# A minibinder on the surface of ribonuclease VapC

The binder covers a surface of bacterial ribonuclease VapC made mostly of loops, where aromatic side chains lie among basic residues and exposed backbone groups.

Target sequence: MMMTDSGFWVALVNPDDHHHATALDALSAINEPLITTYPVITEVCHLLLKRRGIQSMLAFVESYRQEAFSVFQINDAKHKDPIVTLMQQYADLPMDFADASLVLLAESLGHGRILSTDKRDFHTYRWKNHYPFFNMLPV

Starting binder, 69 residues: MKLTDKQFEKIYEVLQKDGSLQAFALYSIMIKAMANGEPVDEKKLKKLYKEHPDKMKKIFKEVEKYLNQ

Predicted starting complex, target first:
Amino acid sequence: MMMTDSGFWVALVNPDDHHHATALDALSAINEPLITTYPVITEVCHLLLKRRGIQSMLAFVESYRQEAFSVFQINDAKHKDPIVTLMQQYADLPMDFADASLVLLAESLGHGRILSTDKRDFHTYRWKNHYPFFNMLPV
Amino acid sequence: MKLTDKQFEKIYEVLQKDGSLQAFALYSIMIKAMANGEPVDEKKLKKLYKEHPDKMKKIFKEVEKYLNQ
Repeated sequence: MMMTDSGFWVALVNPDDHHHATALDALSAINEPLITTYPVITEVCHLLLKRRGIQSMLAFVESYRQEAFSVFQINDAKHKDPIVTLMQQYADLPMDFADASLVLLAESLGHGRILSTDKRDFHTYRWKNHYPFFNMLPV
Repeated sequence: MKLTDKQFEKIYEVLQKDGSLQAFALYSIMIKAMANGEPVDEKKLKKLYKEHPDKMKKIFKEVEKYLNQ
């Protein structure tokens, strides 16, 4: 499964986004299911509502209902300490909660394959404190 | 996989800069070996080189200087 961040989804659904054409091209080239996290979904909804309005946000939520992507669910008992540790470790960037949730997802998947518009941050982040992400979204 | 952490980091930078589906496939083979303790999938590696010989030759030309470290 290919991980997706908030910037990828905003770019994909917003034709005026700087990365829209790039996001469409990357999606057409990827031959595996997409996956994300609920913190990412929440952030996408917030950004679309703020930048595009209610109809854009509702279209994205419909894509979620139609299973355009799978969703990794954080296990509170297992993941709360790792999330805090990650956000403290990357405080200087900073790392937000959505980014931390994607690092946990990488650890669950056993790989770092991602579609992200945040190239600098995902070039910096490591999963299992050591392994890099591979970002398939070109400049 | 027999790569040191420093060798792996430098090879990763080559692959991420390349950004192709072939570099992506090689990243995936390396990650399964390095992060998950799986043996290198030599069948996939041979298939990748057989199907994309010019691209894989280009990638390994850039990688080879780090393999001697």

All structures and binding effects here are computed, and however plausible, they have not been measured. Each trial mutates the current lead, initially the starting binder, and only improvements are carried forward.

## Helix 2 and the target's Arg113

Problem: Binder Lys32, in helix 2, makes no lasting contact with the target. What does reversing its charge with K32E do?

Solution: Computed binding goes down sharply, and the binder cannot be placed reliably. Direct contacts do not explain the loss.

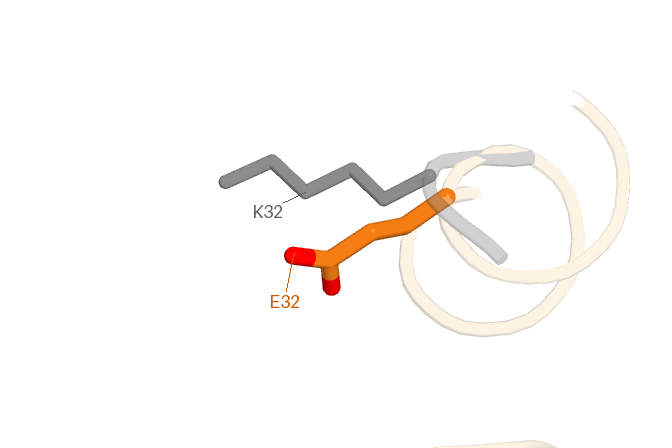
K32E is overlaid on the earlier pose, with the old side chain gray and the new orange; target residues, blue in these close-ups, are too distant to appear. Dashes in these pictures mark polar contacts in a single prediction; only those that persist from model to model count as bonds in the text.

Problem: Binder Ser28 hydrogen-bonds to target Arg113. How does S28P fare?

Solution: It is strongly disfavored by the calculation, which finds no clear binding mode. Proline lacks the hydroxyl and probably also distorts helix 2.

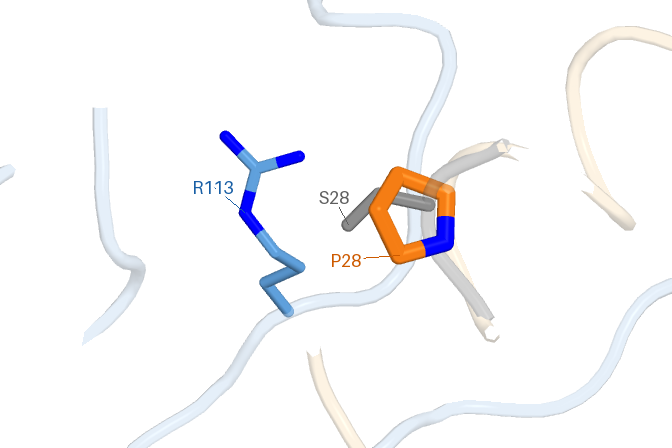
S28P is overlaid on the earlier pose beside target Arg113.

Problem: What if S28E replaces that serine, the partner of target Arg113, with an acid?

Solution: The mutation is predicted to impair binding. The docking is uncertain, so no salt bridge can be assumed. Glutamate may be too large here despite its complementary charge.

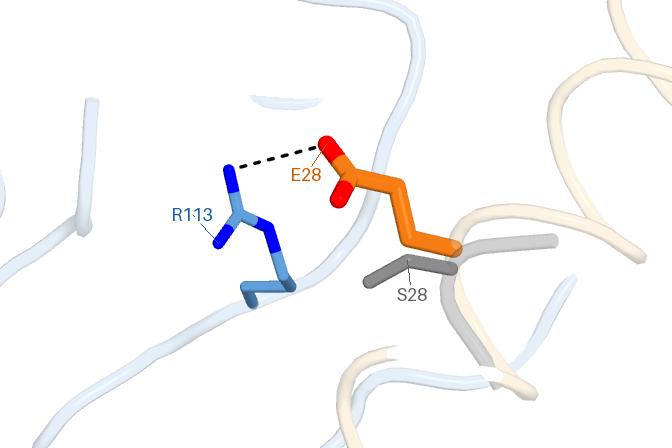
S28E is shown with target Arg113.

Problem: Binder Tyr27 lies against target Gly112, Arg113, Pro132 and Phe134, hydrogen-bonding to the Gly112 and Pro132 backbones. What follows from Y27R?

Solution: It is predicted to destabilize the complex greatly, and no dependable arrangement emerges. Arginine probably cannot reproduce the ring's fit, and target Arg113 may repel it.

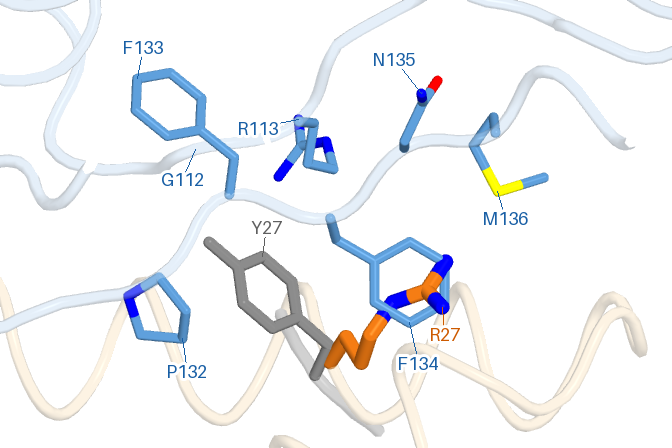
Y27R is overlaid on the earlier pose near target Gly112, Arg113 and Pro132 through Met136.

## The edges at target His123 and Gly110

Problem: Binder Glu13, in helix 1, hydrogen-bonds to target His123. Does shortening it with E13D matter?

Solution: Computed binding goes down. Asp13 holds no consistent target contact, and binder Tyr12 also loses touch with His123. The charge is unchanged, so reach appears to matter.

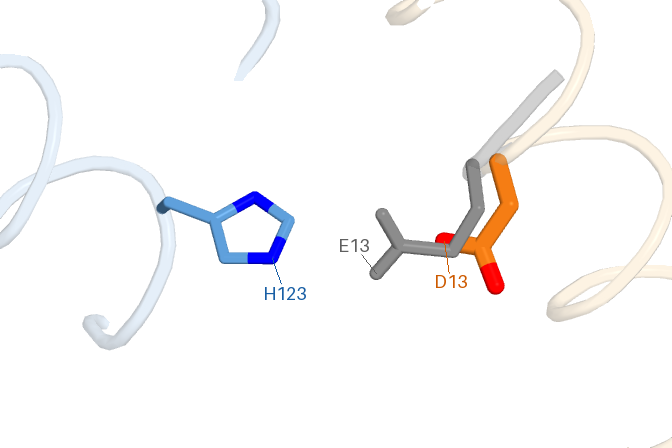
E13D is shown with target His123.

Problem: Binder Asn36, in helix 2, touches target Gly110 and hydrogen-bonds to its backbone. What comes of lengthening it with N36Q?

Solution: The mutation is disfavored by the calculation, and its contacts are uncertain. The extra methylene may position the amide less well against the loop.

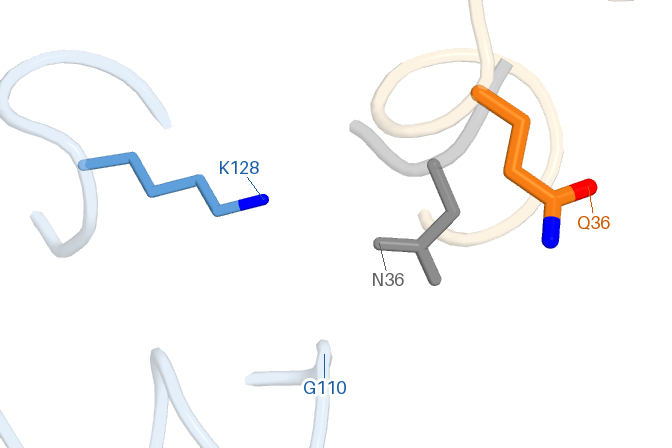
N36Q appears with target Gly110 and Lys128.

## Along the target loop from Pro132 to Met136

Problem: Binder Leu15, in helix 1, only grazes target Phe134. How does its isomer do in L15I?

Solution: The swap is predicted to be very damaging, leaving the binder's position unresolved. So faint a contact hardly explains this, though branching near the backbone may disturb the binder's own packing.

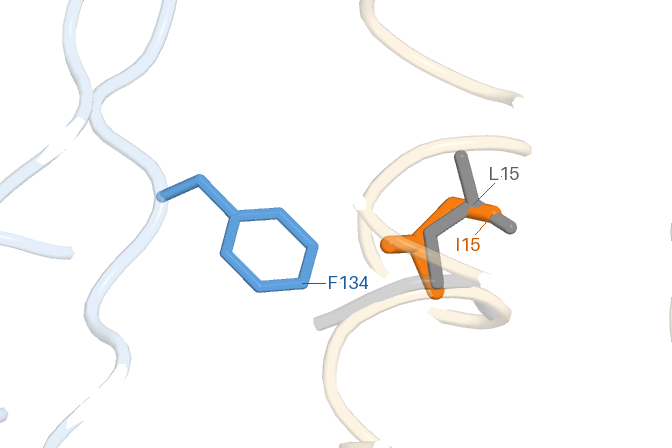
L15I is overlaid on the earlier pose beside target Phe134.

Problem: Binder Tyr27 bridges the target backbone at Gly112 and Pro132, next to Arg113. What does an acid do there, in Y27E?

Solution: Computed binding drops steeply, with no trustworthy placement. Since both charges fare badly, losing tyrosine's ring and hydroxyl is the likelier cause.

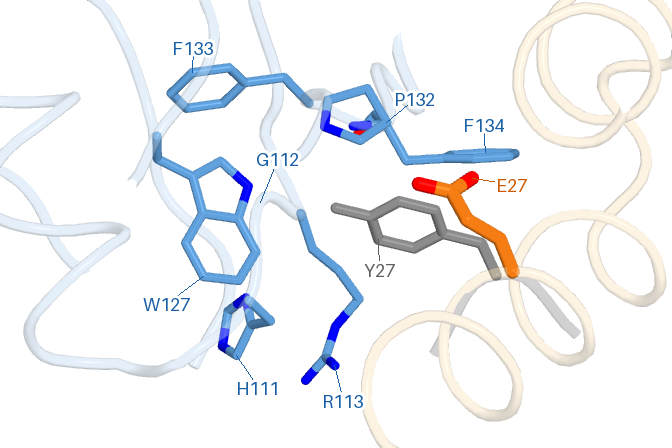
Y27E is overlaid on the earlier pose among target residues including Gly112, Arg113, Pro132 and Phe134.

Problem: Binder Tyr12 rests against target His123, Pro132 and Phe133 and hydrogen-bonds to the Phe133 backbone. What is the effect of Y12E?

Solution: It is predicted to impair binding severely, and the new contacts cannot be assigned. A flexible acid presumably covers these target rings poorly and is costly to remove from water.

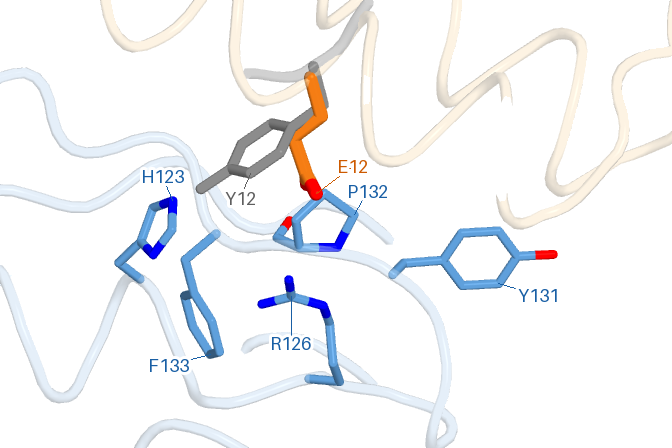
Y12E is overlaid on the earlier pose near target His123, Arg126, Tyr131, Pro132 and Phe133.

Problem: Binder Gln16 meets target Asn135 and hydrogen-bonds to its backbone. What happens with the shorter amide of Q16N?

Solution: The change is predicted to destabilize the complex. The geometry is in doubt, but asparagine may fall short of the target backbone.

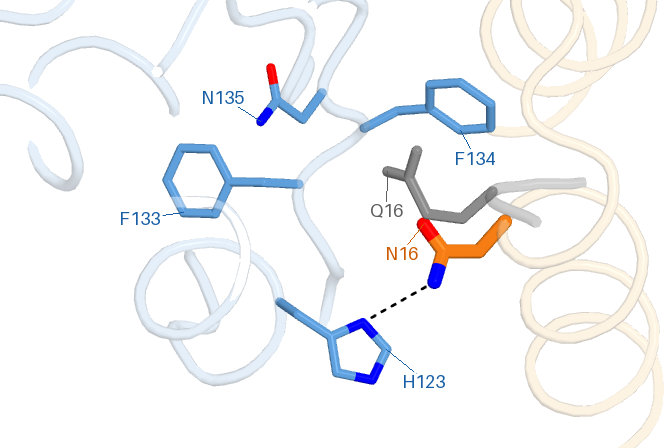
Q16N appears with target His123, Phe133, Phe134 and Asn135.

Problem: Binder Gly19, in the loop between helices 1 and 2, brushes target Phe134 and Met136. What does adding a hydrophobic side chain with G19L do?

Solution: It is heavily disfavored by the calculation, and no convincing complex results. The turn may need glycine's backbone freedom, or may lack room for leucine.

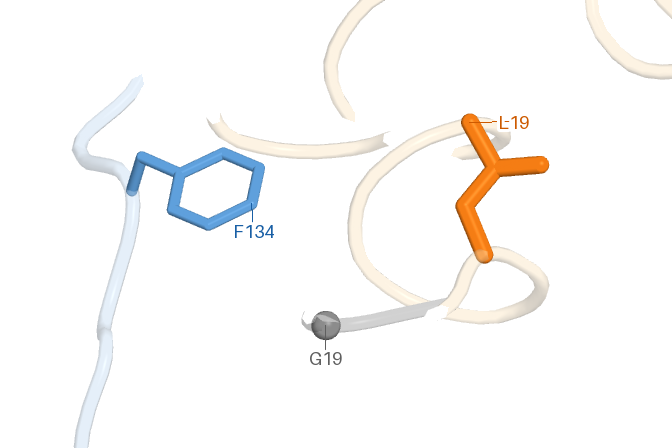
G19L is overlaid on the earlier pose beside target Phe134.

## The helices against the target's rings and Arg113

Problem: Binder Ala35, in helix 2, contacts target Trp127 and Tyr131, while its backbone hydrogen-bonds to target Lys128. How does A35V fare?

Solution: It is predicted to improve binding, and the variant becomes the current lead. Val35 still meets both rings, although the Lys128 bond is gone, as is the bond from binder Asn36 to target Gly110. Fuller hydrophobic contact probably outweighs those losses.

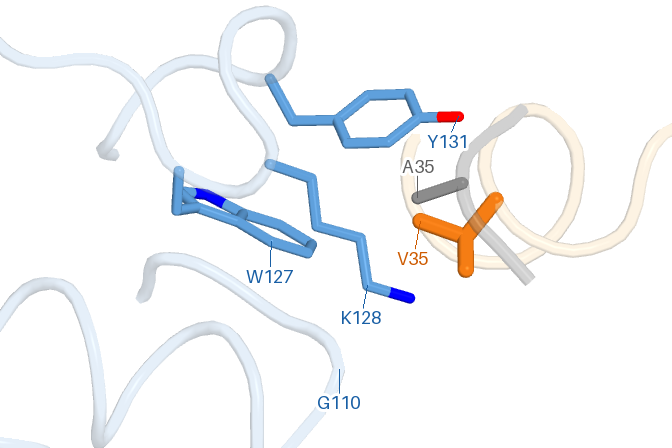
A35V is shown with target Gly110, Trp127, Lys128 and Tyr131.

Problem: With Val35 in place, binder Ser28 only skims target Arg113. What does S28T change?

Solution: Computed binding goes down, even though Thr28 hydrogen-bonds to Arg113. The contacts do not account for this. Taken with proline and glutamate, the result suggests that the position suits a small, unbranched residue.

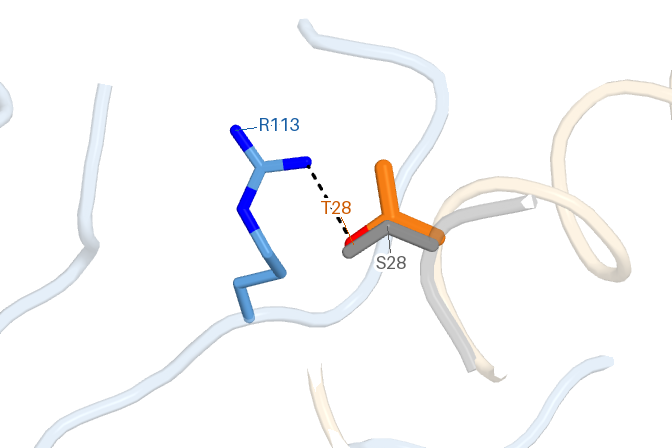
S28T appears beside target Arg113.

Problem: Binder Tyr12 still covers target His123, Pro132 and Phe133. What if Y12I makes it aliphatic?

Solution: The mutation is predicted to be highly damaging, with no well-defined docking. Isoleucine and glutamate both lack the flat ring and hydroxyl, so hydrophobicity alone seems insufficient.

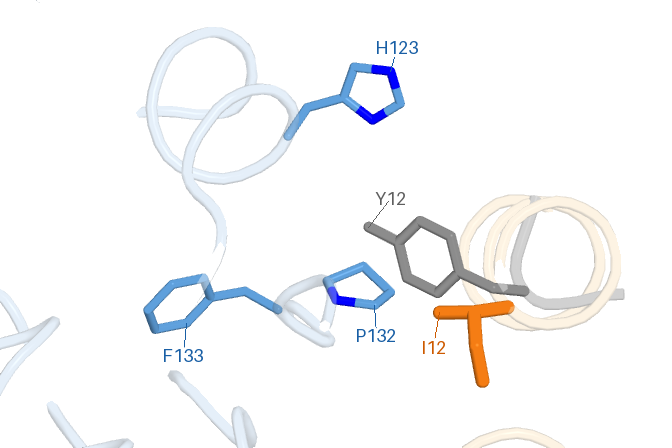
Y12I is shown with target His123, Pro132 and Phe133.

Problem: Binder Lys32 has no regular target partner in the current lead either. How does K32E behave alongside Val35?

Solution: Computed binding again falls sharply. Glu32 likewise forms no persistent contact, so any reason is tentative. Longer-range electrostatics or interactions within the binder may be responsible.

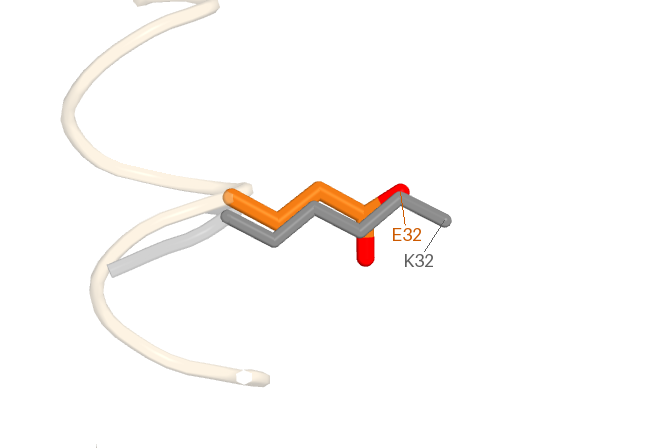
K32E is shown with no target residue near enough to draw.

Problem: Binder Phe24, in helix 2, sits against target Met2, Arg113, Phe134 and Met136. What results from trimming it to a methyl group with F24A?

Solution: The mutation is strongly favored by the calculation and joins Val35 in the current lead. Ala24 keeps only the contacts with Phe134 and Met136, while binder Gln16 gains one with Phe134. The bulky ring may have kept the binder from settling against this loop.

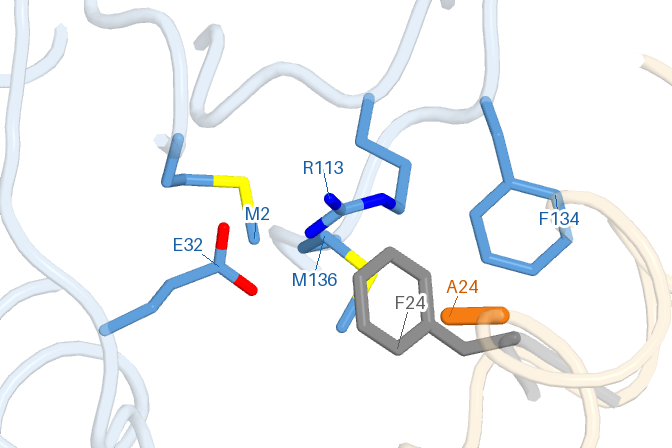
F24A is shown with target Met2, Glu32, Arg113, Phe134 and Met136.

## The whole interface

The best design overall carries F24A+A35V and is predicted to bind far better than the starting binder, with a confidently modelled interface.

Final sequence: MKLTDKQFEKIYEVLQKDGSLQAAALYSIMIKAMVNGEPVDEKKLKKLYKEHPDKMKKIFKEVEKYLNQ

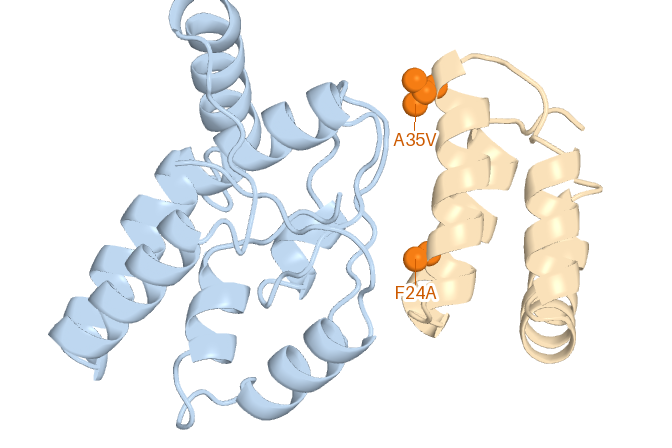
The final complex shows the target in pale blue and the binder in pale orange, with the F24A+A35V side chains as orange spheres.

The predictions favor tyrosines at binder positions 12 and 27, where each combines ring contact with hydrogen bonding to the target backbone. They favor the reach of binder Glu13 and Gln16 toward target His123 and Asn135. Along helix 2, size is best matched to the site: alanine at 24 against target Phe134 and Met136, serine at 28 bonded to target Arg113, and valine at 35 against target Trp127 and Tyr131. Binder Asp5, Phe8, Ala23, Ile31 and Met34 also form the modelled interface, but no alternatives are tested.

The predictions argue against replacing either tyrosine, shortening the polar side chains of helix 1, placing a bulky ring at 24, enlarging position 28 or lengthening Asn36. They also favor keeping binder Leu15 and Gly19 and avoiding an acid at 32, even though these positions have little direct contact with the target.